# Mutating a minibinder against a DinB-like protein

The starting design is an 83-residue helical minibinder that lays its first helix across the target, a DinB-like domain-containing protein from Gemmataceae, with its fourth helix touching alongside.

Target sequence: MTPPKHPAGEHQPNPNPTPESRAACVAQLESLADQLVAAVAGLDADQLGTKYVNWTIRQIIAHLADSHANAFIRFKWALTEDHPTIKAYKQWEWSQLPDGDLDPSLSIPLIAALHARWAYLVKQLRPKDFAKTFLHPEGGKVYTLDSALEMYAWHGRHHTAQITWIRQNRGW

Starting binder sequence: MEHKLPPAAMIFVKYYVKYYFAQRGESPSPEDVELAYSLVERELESPDFKRKMSEAGGDQLSVVQEMLDKVAAEVLRRKRRRR

Computed backbone of the complex, before any changes:
Amino acid sequence: MTPPKHPAGEHQPNPNPTPESRAACVAQLESLADQLVAAVAGLDADQLGTKYVNWTIRQIIAHLADSHANAFIRFKWALTEDHPTIKAYKQWEWSQLPDGDLDPSLSIPLIAALHARWAYLVKQLRPKDFAKTFLHPEGGKVYTLDSALEMYAWHGRHHTAQITWIRQNRGW
Amino acid sequence: MEHKLPPAAMIFVKYYVKYYFAQRGESPSPEDVELAYSLVERELESPDFKRKMSEAGGDQLSVVQEMLDKVAAEVLRRKRRRR
């Protein structure tokens, strides 16, 4: 069957972030590693090589690790510089590097440890810090730390949903 | 009980074990995870592990993964015996 473009729905910006909505995003980041463990539970090596359009399950998980490592660094740049331009990365080309096909046994713990440190940082921020920004050079898009936090929480749900869609579509 | 592992390493061990168990239809209890920490601490001090790491050359990751697999398997074996 044709995989949906947005198996967890499109990201919907929140124009009025609250302490509660921020805490919910942080909780989503903190739960991602557990969601990924559940999503791949019992899948063998061949099943982990199944593609959602262009990426295998292994590549989807490795991409989450790569993408969210970049996100953490982008948060630090925004907190320490004035409206920095972040470096875009070529996510397809990164996924084709040899470590892009690693077994989830290395990617999932990395995501968990990264998110623990990232969540700690975010929980220590003052409300005014969430208005700090960075510029993504592709398309000139400006993110506040609020909008970036929300987008990356959605991003975790999005890629987890690609995996669960594969399982549902295959009967796994 | 307090562990000597750094917090980041403990998170890594925990999720390595969670994934290992999940692939085998299991889920570790908090007690299983505590045992895993203790076994990793023991392995890091063992002469056998230290020798394998010193001999690994560029293959140290494989030595660490072998050790983590050994720990996870032992924790699972003990869990299954308690049933």

On binder helix 1, I11, F12, Y15 and Y16 meet the target helix running from S105 to A113. Y15 also reaches target A33 and D34, and binder K18 forms a salt bridge with D34. Binder Y19 lies among target V40, P104, S105 and I108 and hydrogen-bonds to D103, while binder A22 and Q23 meet the target loop A41–L43. From helix 4, L61 and Q65 touch target L106.

All structures and binding changes here are computational predictions, not experimental observations. Every mutation is in the binder. Each mutant is made from, and compared with, the reference: the best design up to that point.

## Helix 1 near target S105 and the G42 loop

Q: Is tighter or looser binding predicted after Y16E?

A: Looser. Binder Y16 rests its ring against target S105, whereas glutamate only grazes S105 and P109, and binder Q65 loses contact with target L106. A flexible, charged side chain probably covers this surface less well than a broad ring.

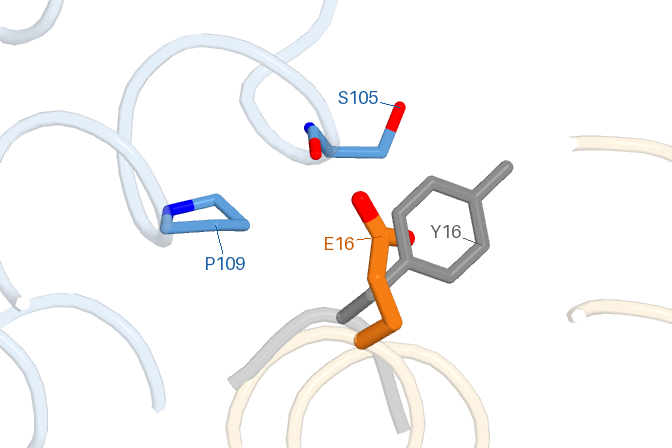
Y16E beside target S105 and P109, with the old side chain gray, the new one orange and target residues blue. Throughout, dashed lines are the polar contacts of just the one model drawn; the text follows the consensus of the predictions, so the two can differ.

Q: Is Y16Q expected to damage the interface?

A: Yes, binding likely suffers. Glutamine trades the ring contact for a hydrogen bond to the backbone of target S105. Binder F12, Y15 and Q23 gain contacts, but Y19 stops packing against target D103 and I108, and A22 loses its backbone hydrogen bond to target G42. The gains apparently do not cover the losses.

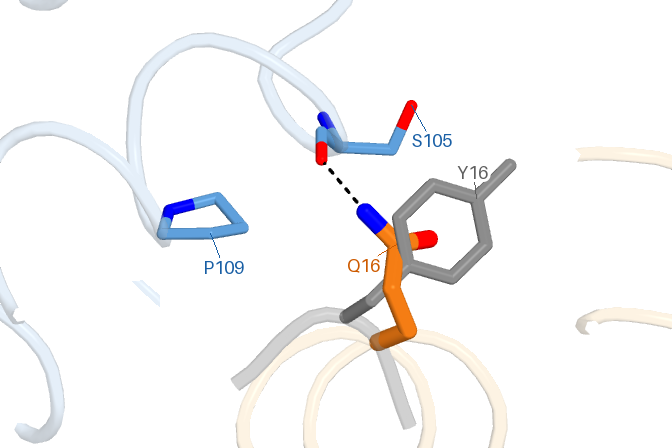
Y16Q with target S105 and P109.

Q: State whether Y16L+Q23K is predicted to be favourable or unfavourable for binding.

A: Strongly unfavourable. Leucine keeps contact with target S105 and adds P109, though binder Q65 loses target L106. The amide of Q23 hydrogen-bonds to the backbone of target G42 and L43, whereas lysine merely brushes G42. Losing those bonds is a plausible cause, but the two mutations cannot be separated.

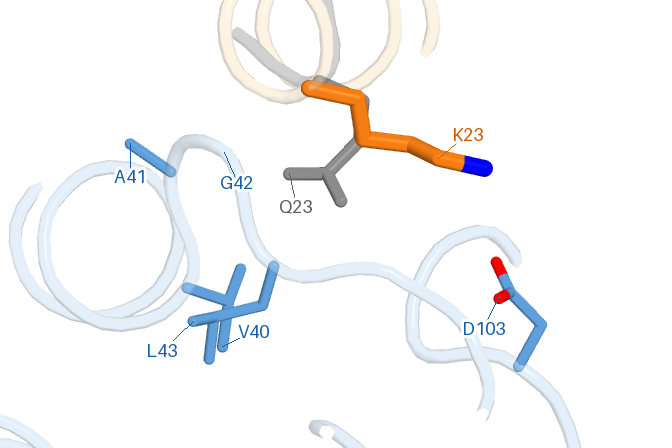
Q23K with target V40, A41, G42, L43 and D103.

Q: Tighter or looser predicted binding after K18P+A22Q?

A: Much looser, and the mutant has no reliable bound position. Proline removes the salt bridge from binder K18 to target D34 and tends to disrupt a helix. Glutamine adds bulk where the small A22 fits against target A41 and bonds backbone to backbone with G42. Either could be responsible.

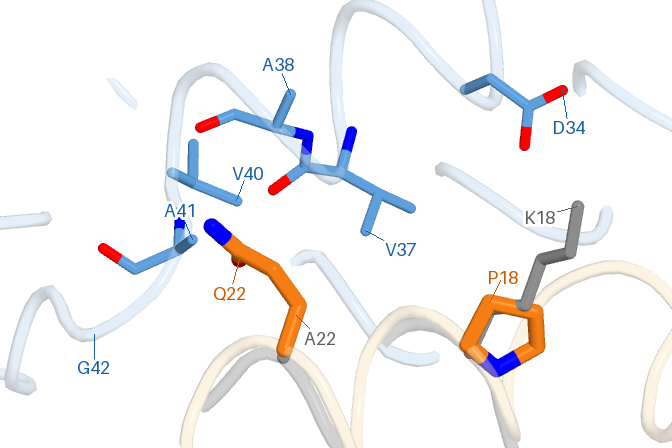
K18P+A22Q laid onto the reference pose, with target D34, V37, A38, V40, A41 and G42.

## Helix 1 along target P109 and A112

Q: Would A8Q+Y15Q be expected to harm the interface?

A: No, it likely benefits binding. Binder A8 has no stable target contact, and Q8 only skims target A113 and R117. Q15 keeps tyrosine's hydrogen bond to target D34 and its contacts with A33, P109 and A112, exchanging packing against D34 for I108. Binder Y16 gains target P109 and Q65 hydrogen-bonds to target S105, while Y19 packs less against target D103. This pair alone cannot show which mutation helps. It becomes the reference.

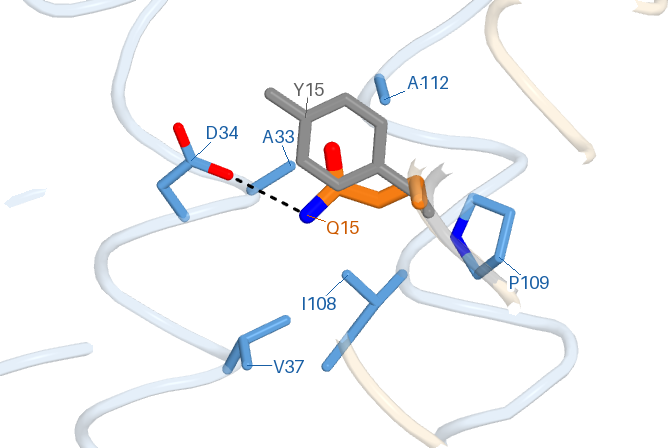
Y15Q with target A33, D34, V37, I108, P109 and A112.

Q: State whether F12Y+Q23L is predicted to favour binding.

A: It is strongly unfavourable. In this reference, binder F12 touches target P109 and L110, and the more polar tyrosine keeps only P109. Leucine cannot make Q23's hydrogen bonds and sits loosely by target V40, G42 and L43. Both sites lose something, so the blame cannot be assigned.

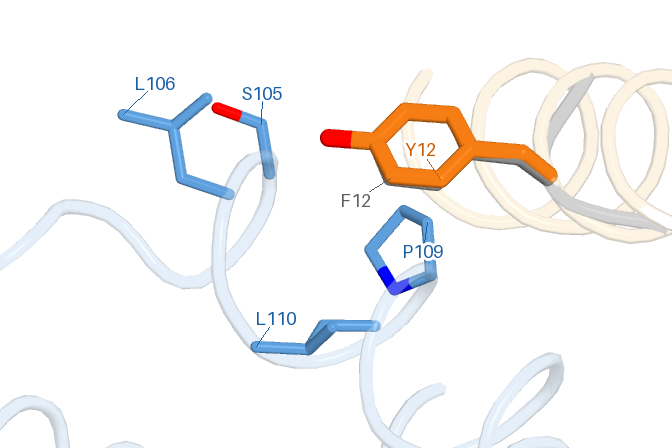
F12Y with target S105, L106, P109 and L110.

Q: Does the model give tighter or looser binding after Q15F?

A: Tighter. Phenylalanine gives up glutamine's hydrogen bond to target D34 and its contact with I108, and lies against A33, D34, P109 and A112. Alanine and proline offer a nonpolar surface, so covering it with a ring seems worth more than the bond. The reference now carries Q8 and F15.

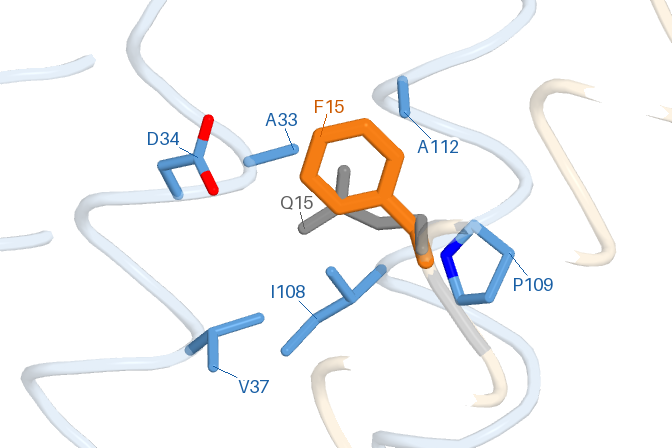
Q15F with target A33, D34, V37, I108, P109 and A112.

## Helix 4 and target L106

Q: Is L61V+Q65V predicted to damage the interface?

A: Yes, binding likely suffers. Both original side chains reach target L106, but V61 makes no lasting contact and V65 hardly reaches it. Valine is probably too short to span the gap, and it is also less comfortable in a helix.

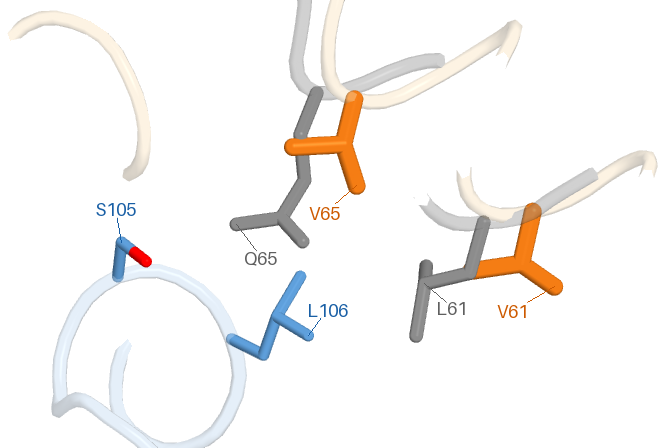
L61V+Q65V with target S105 and L106.

## Along the binding face of helix 1

Q: State whether I11L+F15R is favourable or unfavourable for predicted binding.

A: Strongly unfavourable, with no trustworthy placement of the binder. Leucine reshapes the side chain that meets target A112 and A113, and arginine brings a charge to the largely nonpolar patch under F15. Arginine looks the harsher change, but it is not tested alone.

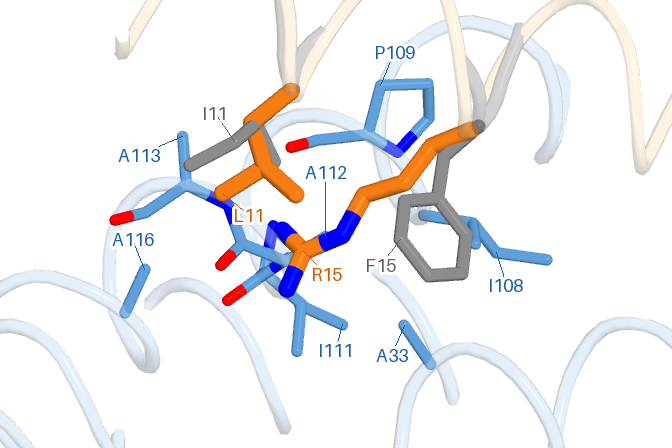
I11L+F15R laid onto the reference pose, with target A33, I108, P109, I111, A112, A113 and A116.

Q: Should we expect tighter or looser binding after Y16H?

A: Looser. Histidine's smaller ring only brushes target S105 and P109, although binder F12 gains target A113. Together with the glutamate and glutamine mutants, this suggests that smaller, polar side chains cannot replace tyrosine's broad contact with S105.

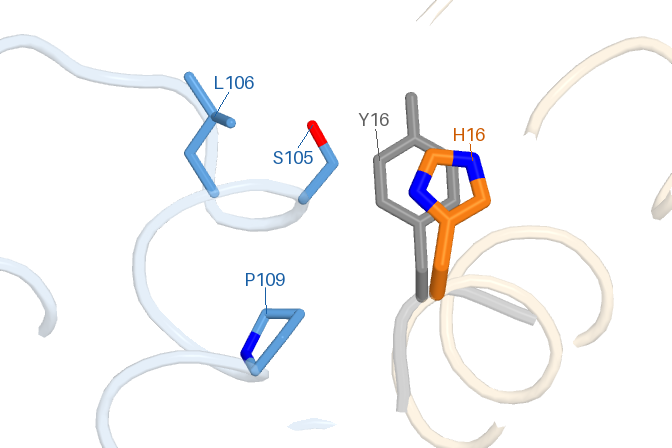
Y16H with target S105, L106 and P109.

Q: Can you tell whether Q23Y harms the modelled interface?

A: Yes, binding likely suffers greatly. In the reference, binder Q23 touches target A41 and hydrogen-bonds to the backbone of G42 and L43. Tyrosine leans on G42 and L43 but makes neither bond. The loop's exposed backbone seems to need a well-placed polar partner more than extra bulk.

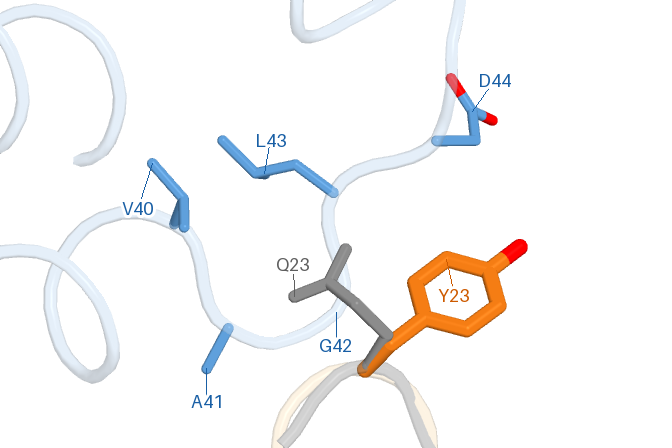
Q23Y with target V40, A41, G42, L43 and D44.

Q: State whether Y19R is computed to be favourable or unfavourable for binding.

A: Strongly unfavourable, and the model cannot settle on a bound arrangement. Binder Y19 does two jobs: its ring fits among target V40, P104, S105 and I108, and its hydroxyl bonds to D103. Arginine could in principle pair with D103, but presumably cannot replace the ring.

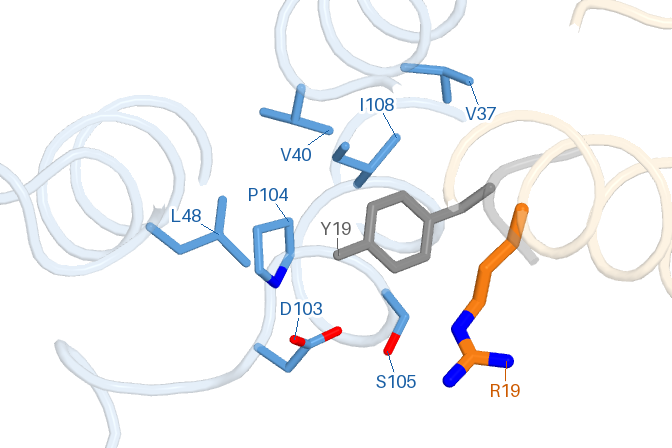
Y19R laid out with target V37, V40, L48, D103, P104, S105 and I108.

Q: Tighter or looser binding in the model after F12L+F15I?

A: Much looser. L12 still touches target P109, and I15 keeps all of F15's partners while adding target V37 and I108. Only the contact between binder I11 and target A113 disappears. These contacts do not explain so large a drop. Flat rings may fit better than branched chains at one or both positions.

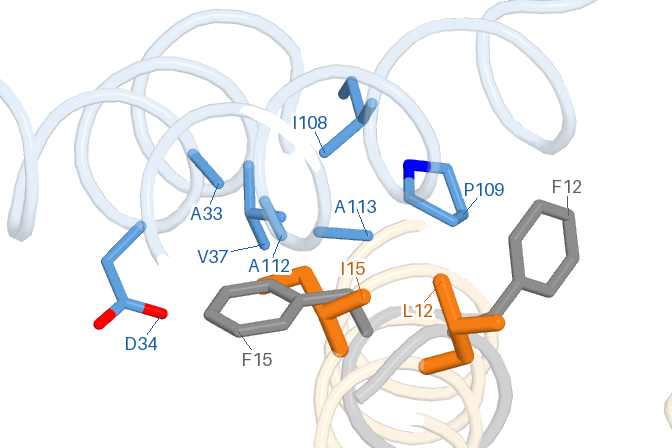
F12L+F15I with target A33, D34, V37, I108, P109, A112 and A113.

Q: Does F15Y damage the predicted interface?

A: No, binding likely holds about level. Tyrosine keeps the same partners and restores the hydrogen bond to target D34, while binder F12 gains target L106. The ring appears to matter more than the hydroxyl, and the reference keeps F15.

This mutant is also the starting design with A8Q alone. Since it matches a reference that has improved on the start, A8Q probably accounts for most of that predicted gain. Its faint contacts do not show why.

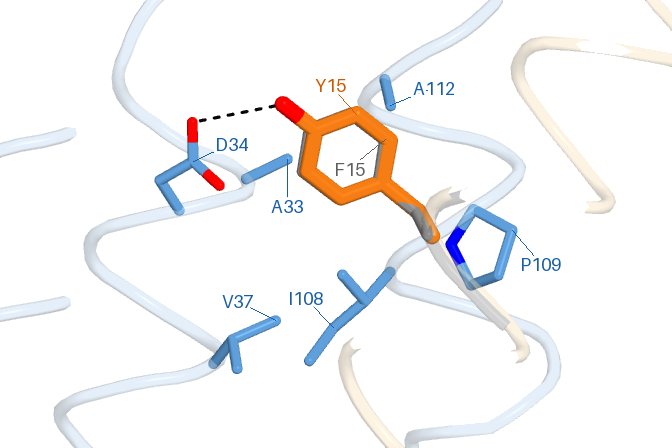
F15Y with target A33, D34, V37, I108, P109 and A112.

Q: State whether F12H is expected to be favourable or unfavourable for binding.

A: Unfavourable. Histidine touches target P109 just as phenylalanine does, so no lost contact explains it. A smaller, more polar ring may be a poorer partner for proline's hydrocarbon face.

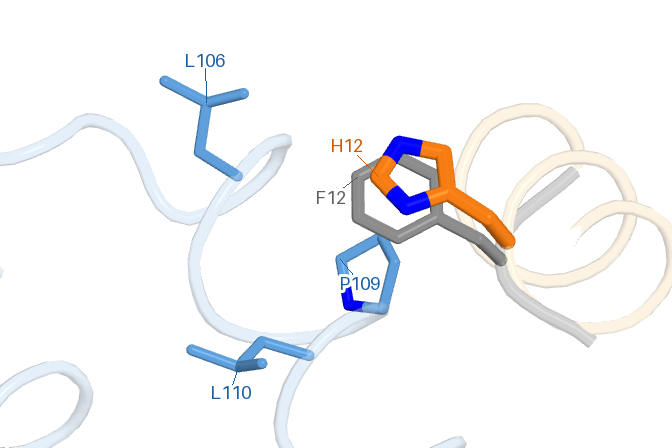
F12H with target L106, P109 and L110.

Q: Is binding predicted to be tighter or looser after F15K?

A: Much looser. Lysine forms a salt bridge with target D34 and still touches A33, P109 and A112, while binder K18 gains packing against D34. The new charge pair apparently cannot repay the loss of a ring on a nonpolar patch, perhaps partly because K18 already pairs with D34.

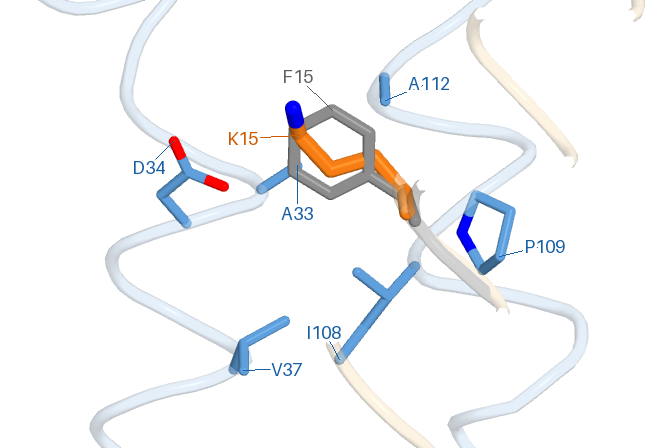
F15K with target A33, D34, V37, I108, P109 and A112.

Q: Would Q23L on its own be expected to damage the interface?

A: Yes, binding likely suffers. Leucine loses both hydrogen bonds to the target loop and only grazes V40, G42 and L43, again pointing to the value of the amide. The drop is smaller than with F12Y+Q23L, hinting that F12Y has its own cost, though the references differ.

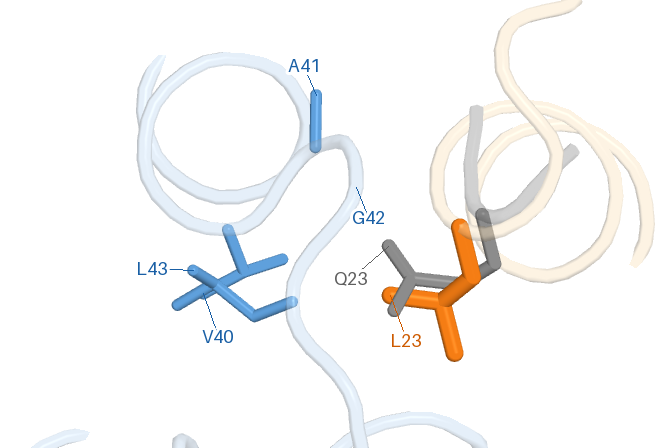
Q23L with target V40, A41, G42 and L43.

## Helices 1 and 4 together

Q: State whether F15L+L61D is favourable or unfavourable for modelled binding.

A: Strongly unfavourable. L15 keeps target A33, P109 and A112 but loses D34. D61 is short and charged, and no longer holds contact with the nonpolar target L106. Either loss could contribute.

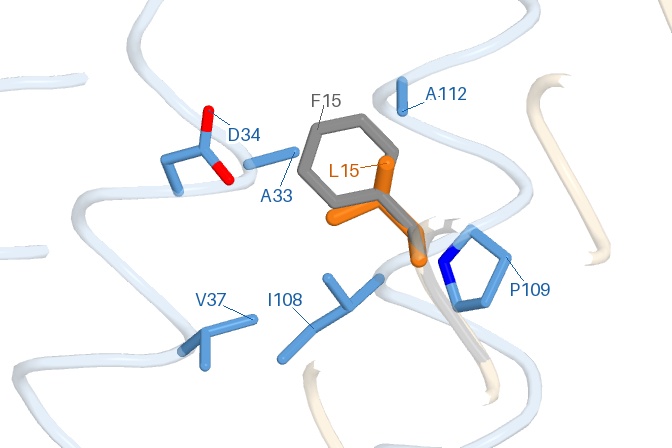
F15L with target A33, D34, V37, I108, P109 and A112.

## What this target wants from a binder

The best design overall is the start with A8Q+Y15F. It is predicted to bind far better than the starting design, with a confidently modelled interface.

Final binder sequence: MEHKLPPQAMIFVKFYVKYYFAQRGESPSPEDVELAYSLVERELESPDFKRKMSEAGGDQLSVVQEMLDKVAAEVLRRKRRRR

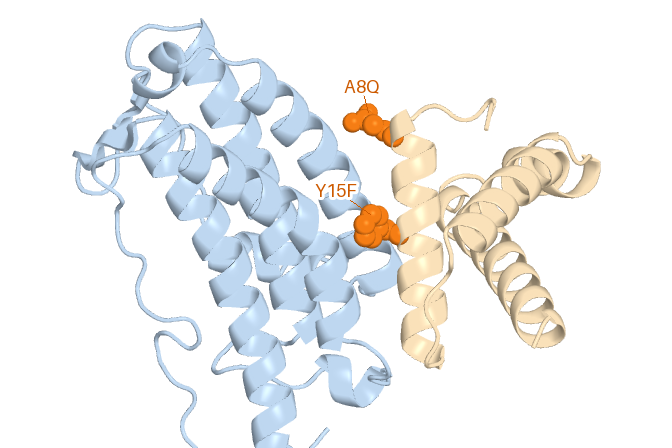
The whole final complex, with the target pale blue, the binder pale orange and the side chains that differ from the start as orange spheres.

The predictions favor an aromatic face on binder helix 1. Position 15 does best with phenylalanine or tyrosine over target A33, D34, P109 and A112. Y19 supplies a ring against target V40 and I108 and a hydroxyl for D103. F12 against target P109 and Y16 against target S105 both outperform the single replacements tried.

Near the edges, the predictions favor glutamine at binder position 23, bonded to the backbone of target G42 and L43, and glutamine over alanine at position 8, for reasons that remain unclear. Binder I11, the K18 salt bridge, the small A22, and L61 and Q65 reaching target L106 all seem worth keeping, though each is changed only in pairs.

The changes to avoid, on these predictions, are charged residues in place of the rings, smaller polar side chains at binder positions 12 and 16, and leucine or tyrosine at 23. Proline in helix 1 and short side chains facing target L106 also look risky. A new hydrogen bond or salt bridge does not appear to make up for a lost aromatic contact on this surface.